The target is a cytochrome c from Myxococcia, possibly a single domain of the full protein. Its binding site combines a helical surface rich in lysine and arginine with a neighbouring loop that carries aspartate and serine side chains.

Target sequence: MWIAALAAALVPLVARAEVDKKSERTWKAKCASCHGVDGKGKTDQAQKMKIADYTDAAWQKAHSDADIKKAISEGVKREKDGVKQEMDAFKDSLSAEQIDQLVAYIRSLK

Starting 79-residue minibinder: SPKAKKRKKLERKIQFNIEILKNLKQGKPLPKGTEKGMTIEFAKDVLLELIDEAEVLFKNGILPEKQKEKFKKLIKKYL

Modelled complex:
């Protein structure tokens, strides 16, 4: 009778929790002043720039991971309804891994 | 230069957030421009992220190693 010892299933959960904590820290430090800690865009700056509510399911569906990644990496500079929307590029101040983690963090905003 | 601007921006963010953390710990008024609802834990998280930014700027050839180490040491003094 061979009963294989079950490997601890906690390793994937610990790694995910570390990534979630790290991406939350990055969000707080670099994004929340404009987008809000909760991602709802209710800050004074977000209301002036008409920044979208990232917890909105329609917004989440309308934007691919590649779209979000490009916006973070390269920044945004556009005008919408007479309002300038600007976000600095992060490709020099965040690693590629951190940017991917931010995309996943933004997807977690509900 | 573009690199010098990025180094100065990082330095200003470090100084600003150290002042926030110091004033929070001492119960003093926070500097103008501080995020509403700022806590000691939030300010520490921001400073830890600025250590990571210094490392990324160093790896990208923007921040000299001596300046990176100076910034990391300065931040760690106040954590």

The binder's second helix lies across target Arg25, Lys28, Ala29 and Lys30 and continues to the loop around Asp92, which its first helix also reaches. All structures and binding outcomes here are computational estimates, and none has been measured. Each trial makes substitutions in the binder and is compared with the parent sequence, the best design up to that point.

Trial 1 combines p.Glu35Met, p.Asp45Glu and p.Leu48Glu, and scores above the starting design. In a binder loop, Met35 settles against target Ala32 and Ser33, which the glutamate only grazed. On the second helix, Glu45 keeps the aspartate's salt bridge to target Lys28, while Glu48 replaces leucine's packing against target Arg25 with a salt bridge. Better packing and charge pairing are both plausible contributors, though their shares cannot be separated. All three substitutions enter the parent sequence.

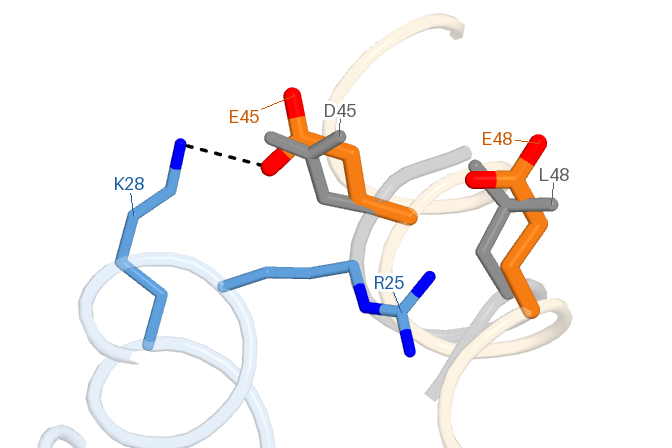
The substitutions p.Asp45Glu and p.Leu48Glu beside target Arg25 and Lys28, with old side chains gray, new ones orange and target residues blue. Throughout, dashed lines are the polar contacts of just the one model drawn; the description keeps to bonds found in a majority of the models.

Trial 2, p.Glu45Tyr, is strongly disfavored by the calculation. The ring rests against target Arg25 and Lys28 but cannot reproduce the salt bridge to the lysine, and binder Met35 loses target Ala32. Packing appears to be a poor exchange for negative charge here.

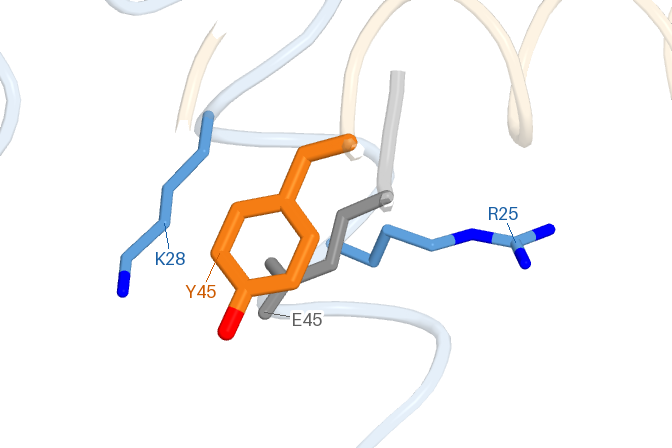
The substitution p.Glu45Tyr with target Arg25 and Lys28.

In trial 3, p.Val46Lys scores below the parent sequence. Like valine, the lysine packs against target Ala29, and it adds a hydrogen bond to that residue's backbone. The cost of bringing positive charge to an already basic surface may outweigh the new bond.

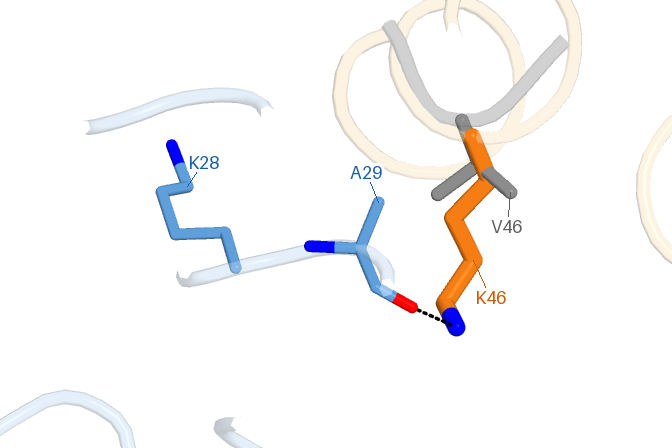
The substitution p.Val46Lys with target Lys28 and Ala29.

Trial 4 introduces p.Glu53Ile, and the binder is far less likely to bind, by the model. Glu53, on the second helix, pairs with target Lys30 and lies against Ser93, linking the helical and loop halves of the site. Isoleucine offers the lysine no charged partner, and no reliable binding arrangement emerges.

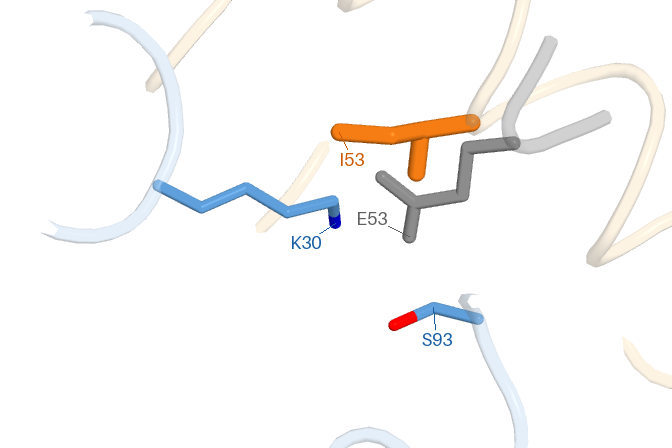
The substitution p.Glu53Ile with target Lys30 and Ser93.

Trial 5 joins p.Lys6Glu, p.Glu45Gln and p.Glu48Arg, and scores far below the parent sequence. The salt bridges from these positions to target Asp92, Lys28 and Arg25, respectively, all disappear. Glu6 and Gln45 only brush the target, and Arg48 finds no stable partner. The result suggests that charge complementarity matters, without showing which loss costs most.

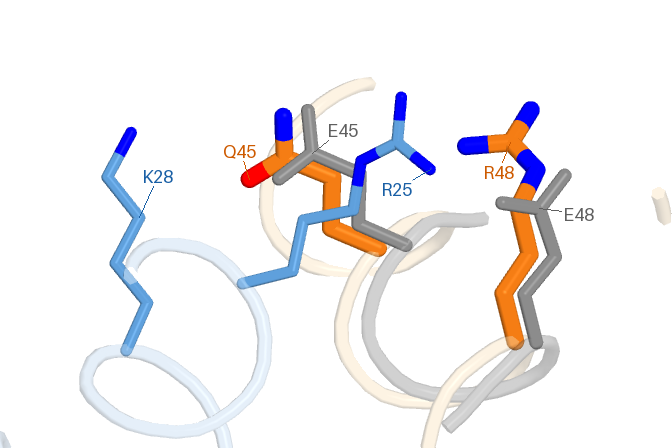
The substitutions p.Glu45Gln and p.Glu48Arg with target Arg25 and Lys28.

In trial 6, p.Phe42Tyr, p.Glu49Tyr and p.Asp52Asn are together heavily disfavored. In the parent sequence, Phe42 leans on target Lys28, Glu49 pairs with target Arg25 and hydrogen-bonds to Thr26 and Gln98, and Asp52 pairs with target Lys22 and Arg25. The variant cannot be placed on the target with confidence. Lost negative charge and added bulk could each be responsible.

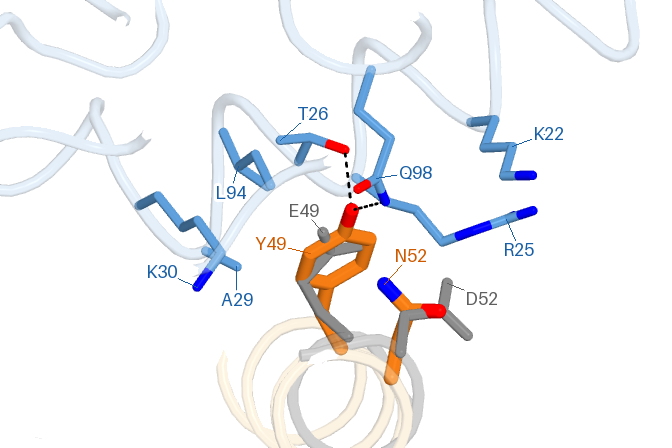
The substitutions p.Glu49Tyr and p.Asp52Asn with target Lys22, Arg25, Thr26, Ala29, Lys30, Leu94 and Gln98.

Trial 7, p.Leu57Ala, scores far below the parent sequence. Leucine, late in the second helix, packs against target Asp92 and Ser93, whereas alanine scarcely reaches Asp92. Nearby, binder Asn60 shifts its backbone hydrogen bond from target Asp92 to Lys91. The larger side chain may help seat this end of the helix or support the binder's own fold.

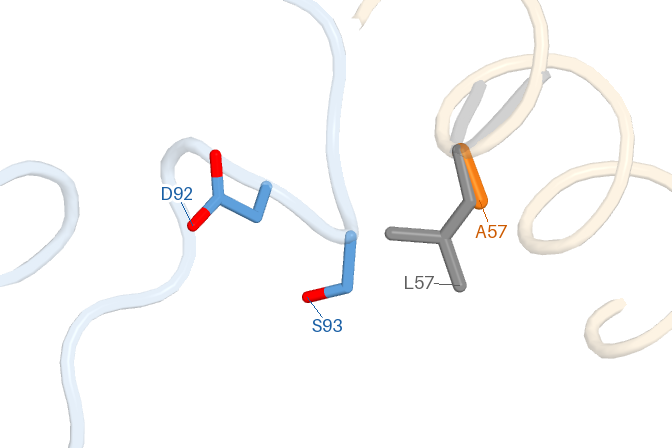
The substitution p.Leu57Ala with target Asp92 and Ser93.

With p.Lys6Tyr, trial 8 scores about level with the parent sequence, which is retained. On the first helix, a salt bridge to target Asp92 gives way to a hydrogen bond and packing against the same residue. These seem to compensate, so a positive charge is not essential here.

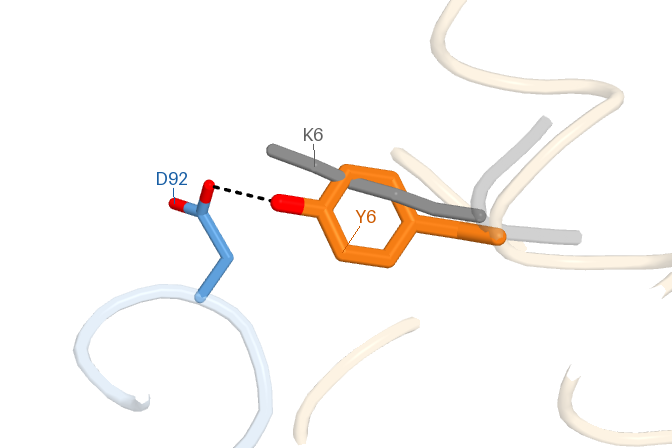
The substitution p.Lys6Tyr with target Asp92.

Trial 9 makes p.Glu53Val, which the calculation strongly disfavors. The glutamate's contacts with target Lys30 and Ser93 give way to an uncertain placement of the whole binder. Valine is smaller than isoleucine yet fares similarly, which argues against bulk alone as the problem.

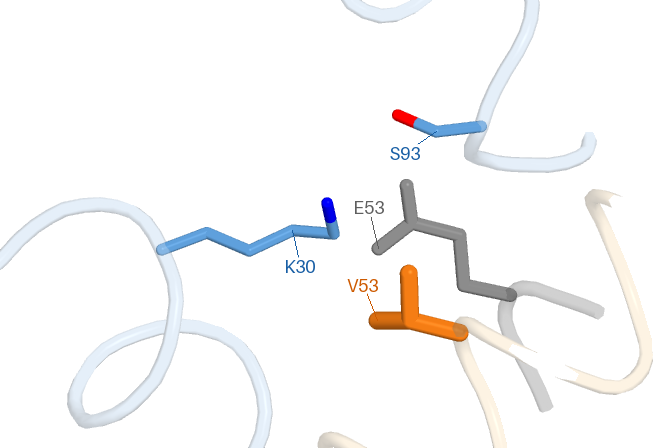
The substitution p.Glu53Val with target Lys30 and Ser93.

In trial 10, p.Asn60Gln leaves the binder less likely to bind, by the model. The longer amide, at the end of the second helix, bonds to the backbone of target Lys91 instead of Asp92. Binder Lys9 also loses its salt bridge to target Asp88, and Met35 and Leu57 lose some packing. One extra methylene seems enough to disturb the fit.

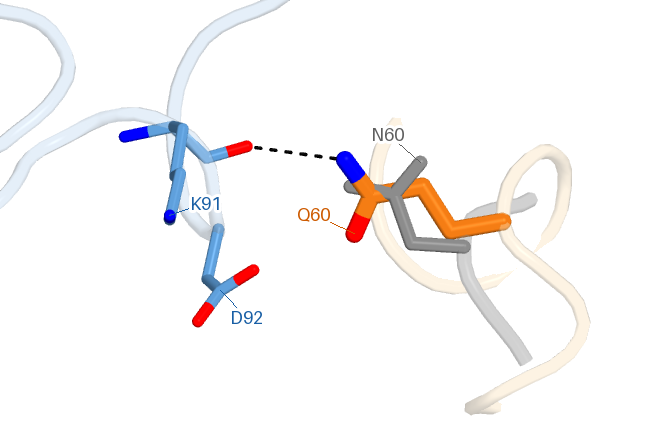
The substitution p.Asn60Gln with target Lys91 and Asp92.

Trial 11 brings together p.Glu45Asp, p.Glu49Ala and p.Val56Ser, and scores far below the parent sequence. Asp45 preserves the glutamate's contacts. Ala49 still touches target Arg25 but gives up the salt bridge and hydrogen bonds. Ser56 bonds to the backbone of target Ser93 while surrendering valine's packing on Leu94. The losses at binder positions 49 and 56 are the likelier causes, although neither is isolated.

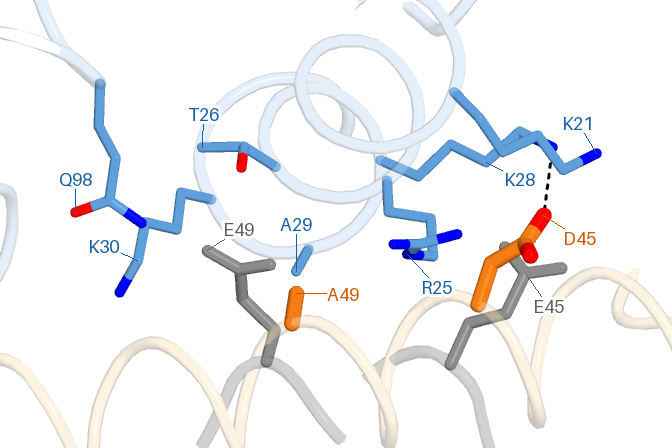
The substitutions p.Glu49Ala and p.Glu45Asp with target Lys21, Arg25, Thr26, Lys28, Ala29, Lys30 and Gln98.

Trial 12, p.Glu53Asn, is much less likely to bind, by the model, and again yields no dependable arrangement. Asparagine is polar, but it is neutral and shorter than glutamate. Polarity alone apparently cannot replace the salt bridge to target Lys30.

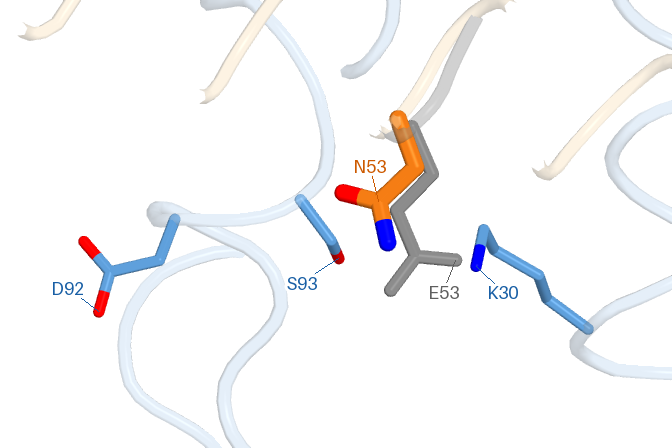
The substitution p.Glu53Asn with target Lys30, Asp92 and Ser93.

In trial 13, p.Glu49Asp scores above the parent sequence and is carried forward. The shorter acid gives up the bonds to target Arg25, Thr26 and Gln98, stays against Ala29 and forms a salt bridge with Lys30. Elsewhere, binder Lys36 pairs with target Asp44 and binder Phe42 gains target Val37, while Leu57 leaves target Asp92. Aspartate may position its charge better, although the contacts alone do not make the gain obvious.

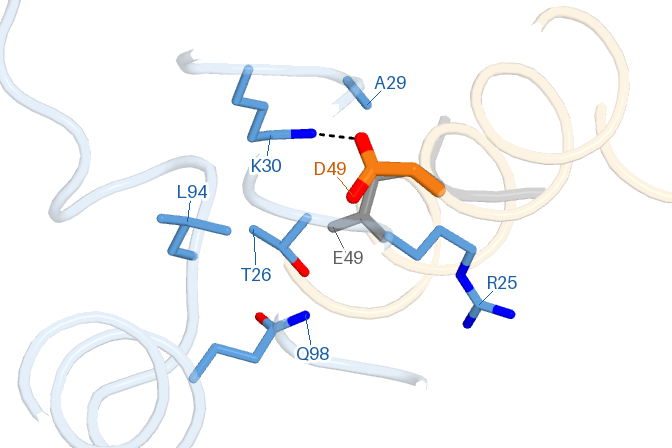
The substitution p.Glu49Asp with target Arg25, Thr26, Ala29, Lys30, Leu94 and Gln98.

Trial 14 combines p.Lys9Tyr, p.Glu53Asp and p.Asn60Ser, and is sharply disfavored, with no trustworthy complex predicted. The replaced residues supplied salt bridges to target Asp88 and Lys30 and a hydrogen bond to the Asp92 backbone. Asp53 keeps the charge and may lack the reach, but the accompanying substitutions leave that question open.

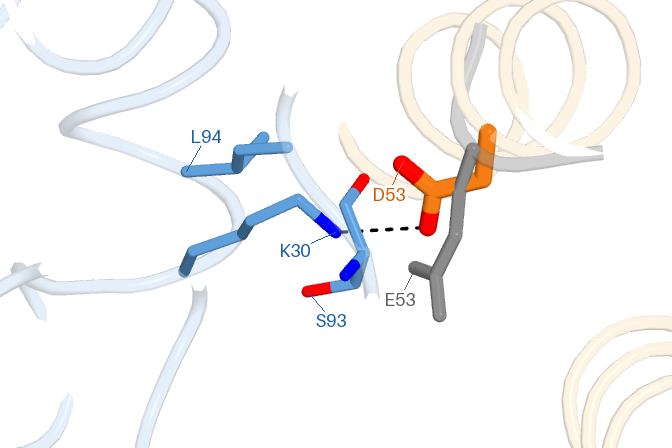
The substitution p.Glu53Asp with target Lys30, Ser93 and Leu94.

Trial 15 makes p.Glu45Asp alone, which the calculation favors, and the variant becomes the parent sequence. The restored aspartate, like glutamate, packs on target Arg25 and pairs with Lys28. The differences lie elsewhere: binder Asp49 gains packing on target Arg25 and a hydrogen bond to Thr26, while binder Lys36 releases target Asp44. The shorter side chain may let the helix sit more snugly.

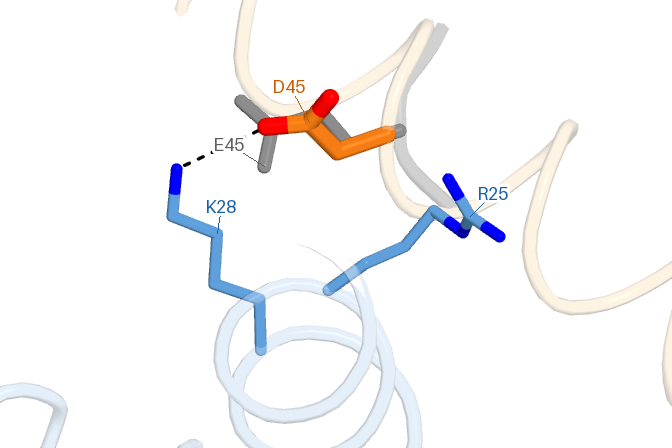
The substitution p.Glu45Asp with target Arg25 and Lys28.

In trial 16, p.Asp45Ser, p.Val46Lys and p.Glu53Thr score far below the parent sequence. Ser45 loses the salt bridge to target Lys28, and Thr53 offers target Lys30 only a hydrogen bond. Lys46 again bonds to the backbone of target Ala29. Removing acids while adding a base probably weakens the attraction to this positive surface.

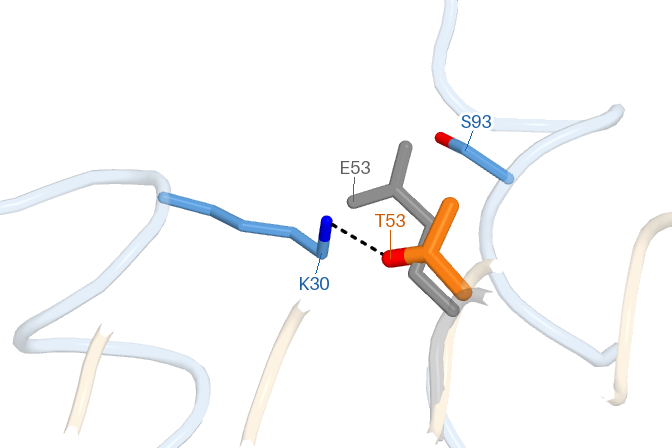
The substitution p.Glu53Thr with target Lys30 and Ser93.

The best design overall comes from trial 15. It carries p.Glu35Met, p.Leu48Glu and p.Glu49Asp relative to the start, scores far above that design and has a confidently predicted interface.

Final sequence: SPKAKKRKKLERKIQFNIEILKNLKQGKPLPKGTMKGMTIEFAKDVLEDLIDEAEVLFKNGILPEKQKEKFKKLIKKYL

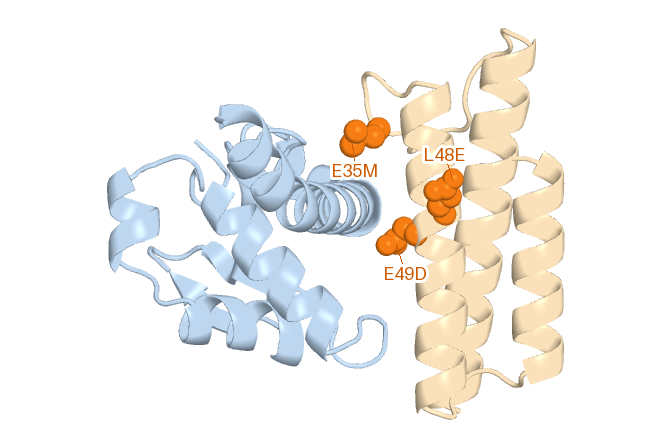
The final complex, with the target pale blue, the binder pale orange and side chains that differ from the start shown as orange spheres.

The predictions favor a binder that presents an acidic helical face to target Arg25, Lys28 and Lys30, through Asp45, Glu48, Asp49, Asp52 and Glu53. Length matters as well as charge. Aspartate is preferred to glutamate at position 49 and, with Asp49 present, at position 45, whereas no tested replacement matches glutamate at position 53.

Around these charges, the favored design packs Met35 against target Ala32 and Ser33, Phe42 against target Lys28 and Val37, Val46 against target Ala29, and Val56 against target Ser93 and Leu94. At the target loop, binder Asn60 bonds to the Asp92 backbone and binder Lys9 pairs with Asp88, while position 6 accepts lysine or tyrosine. The calculations argue against neutralizing the acidic face, placing lysine at position 46, trimming Leu57 to alanine or lengthening Asn60 to glutamine.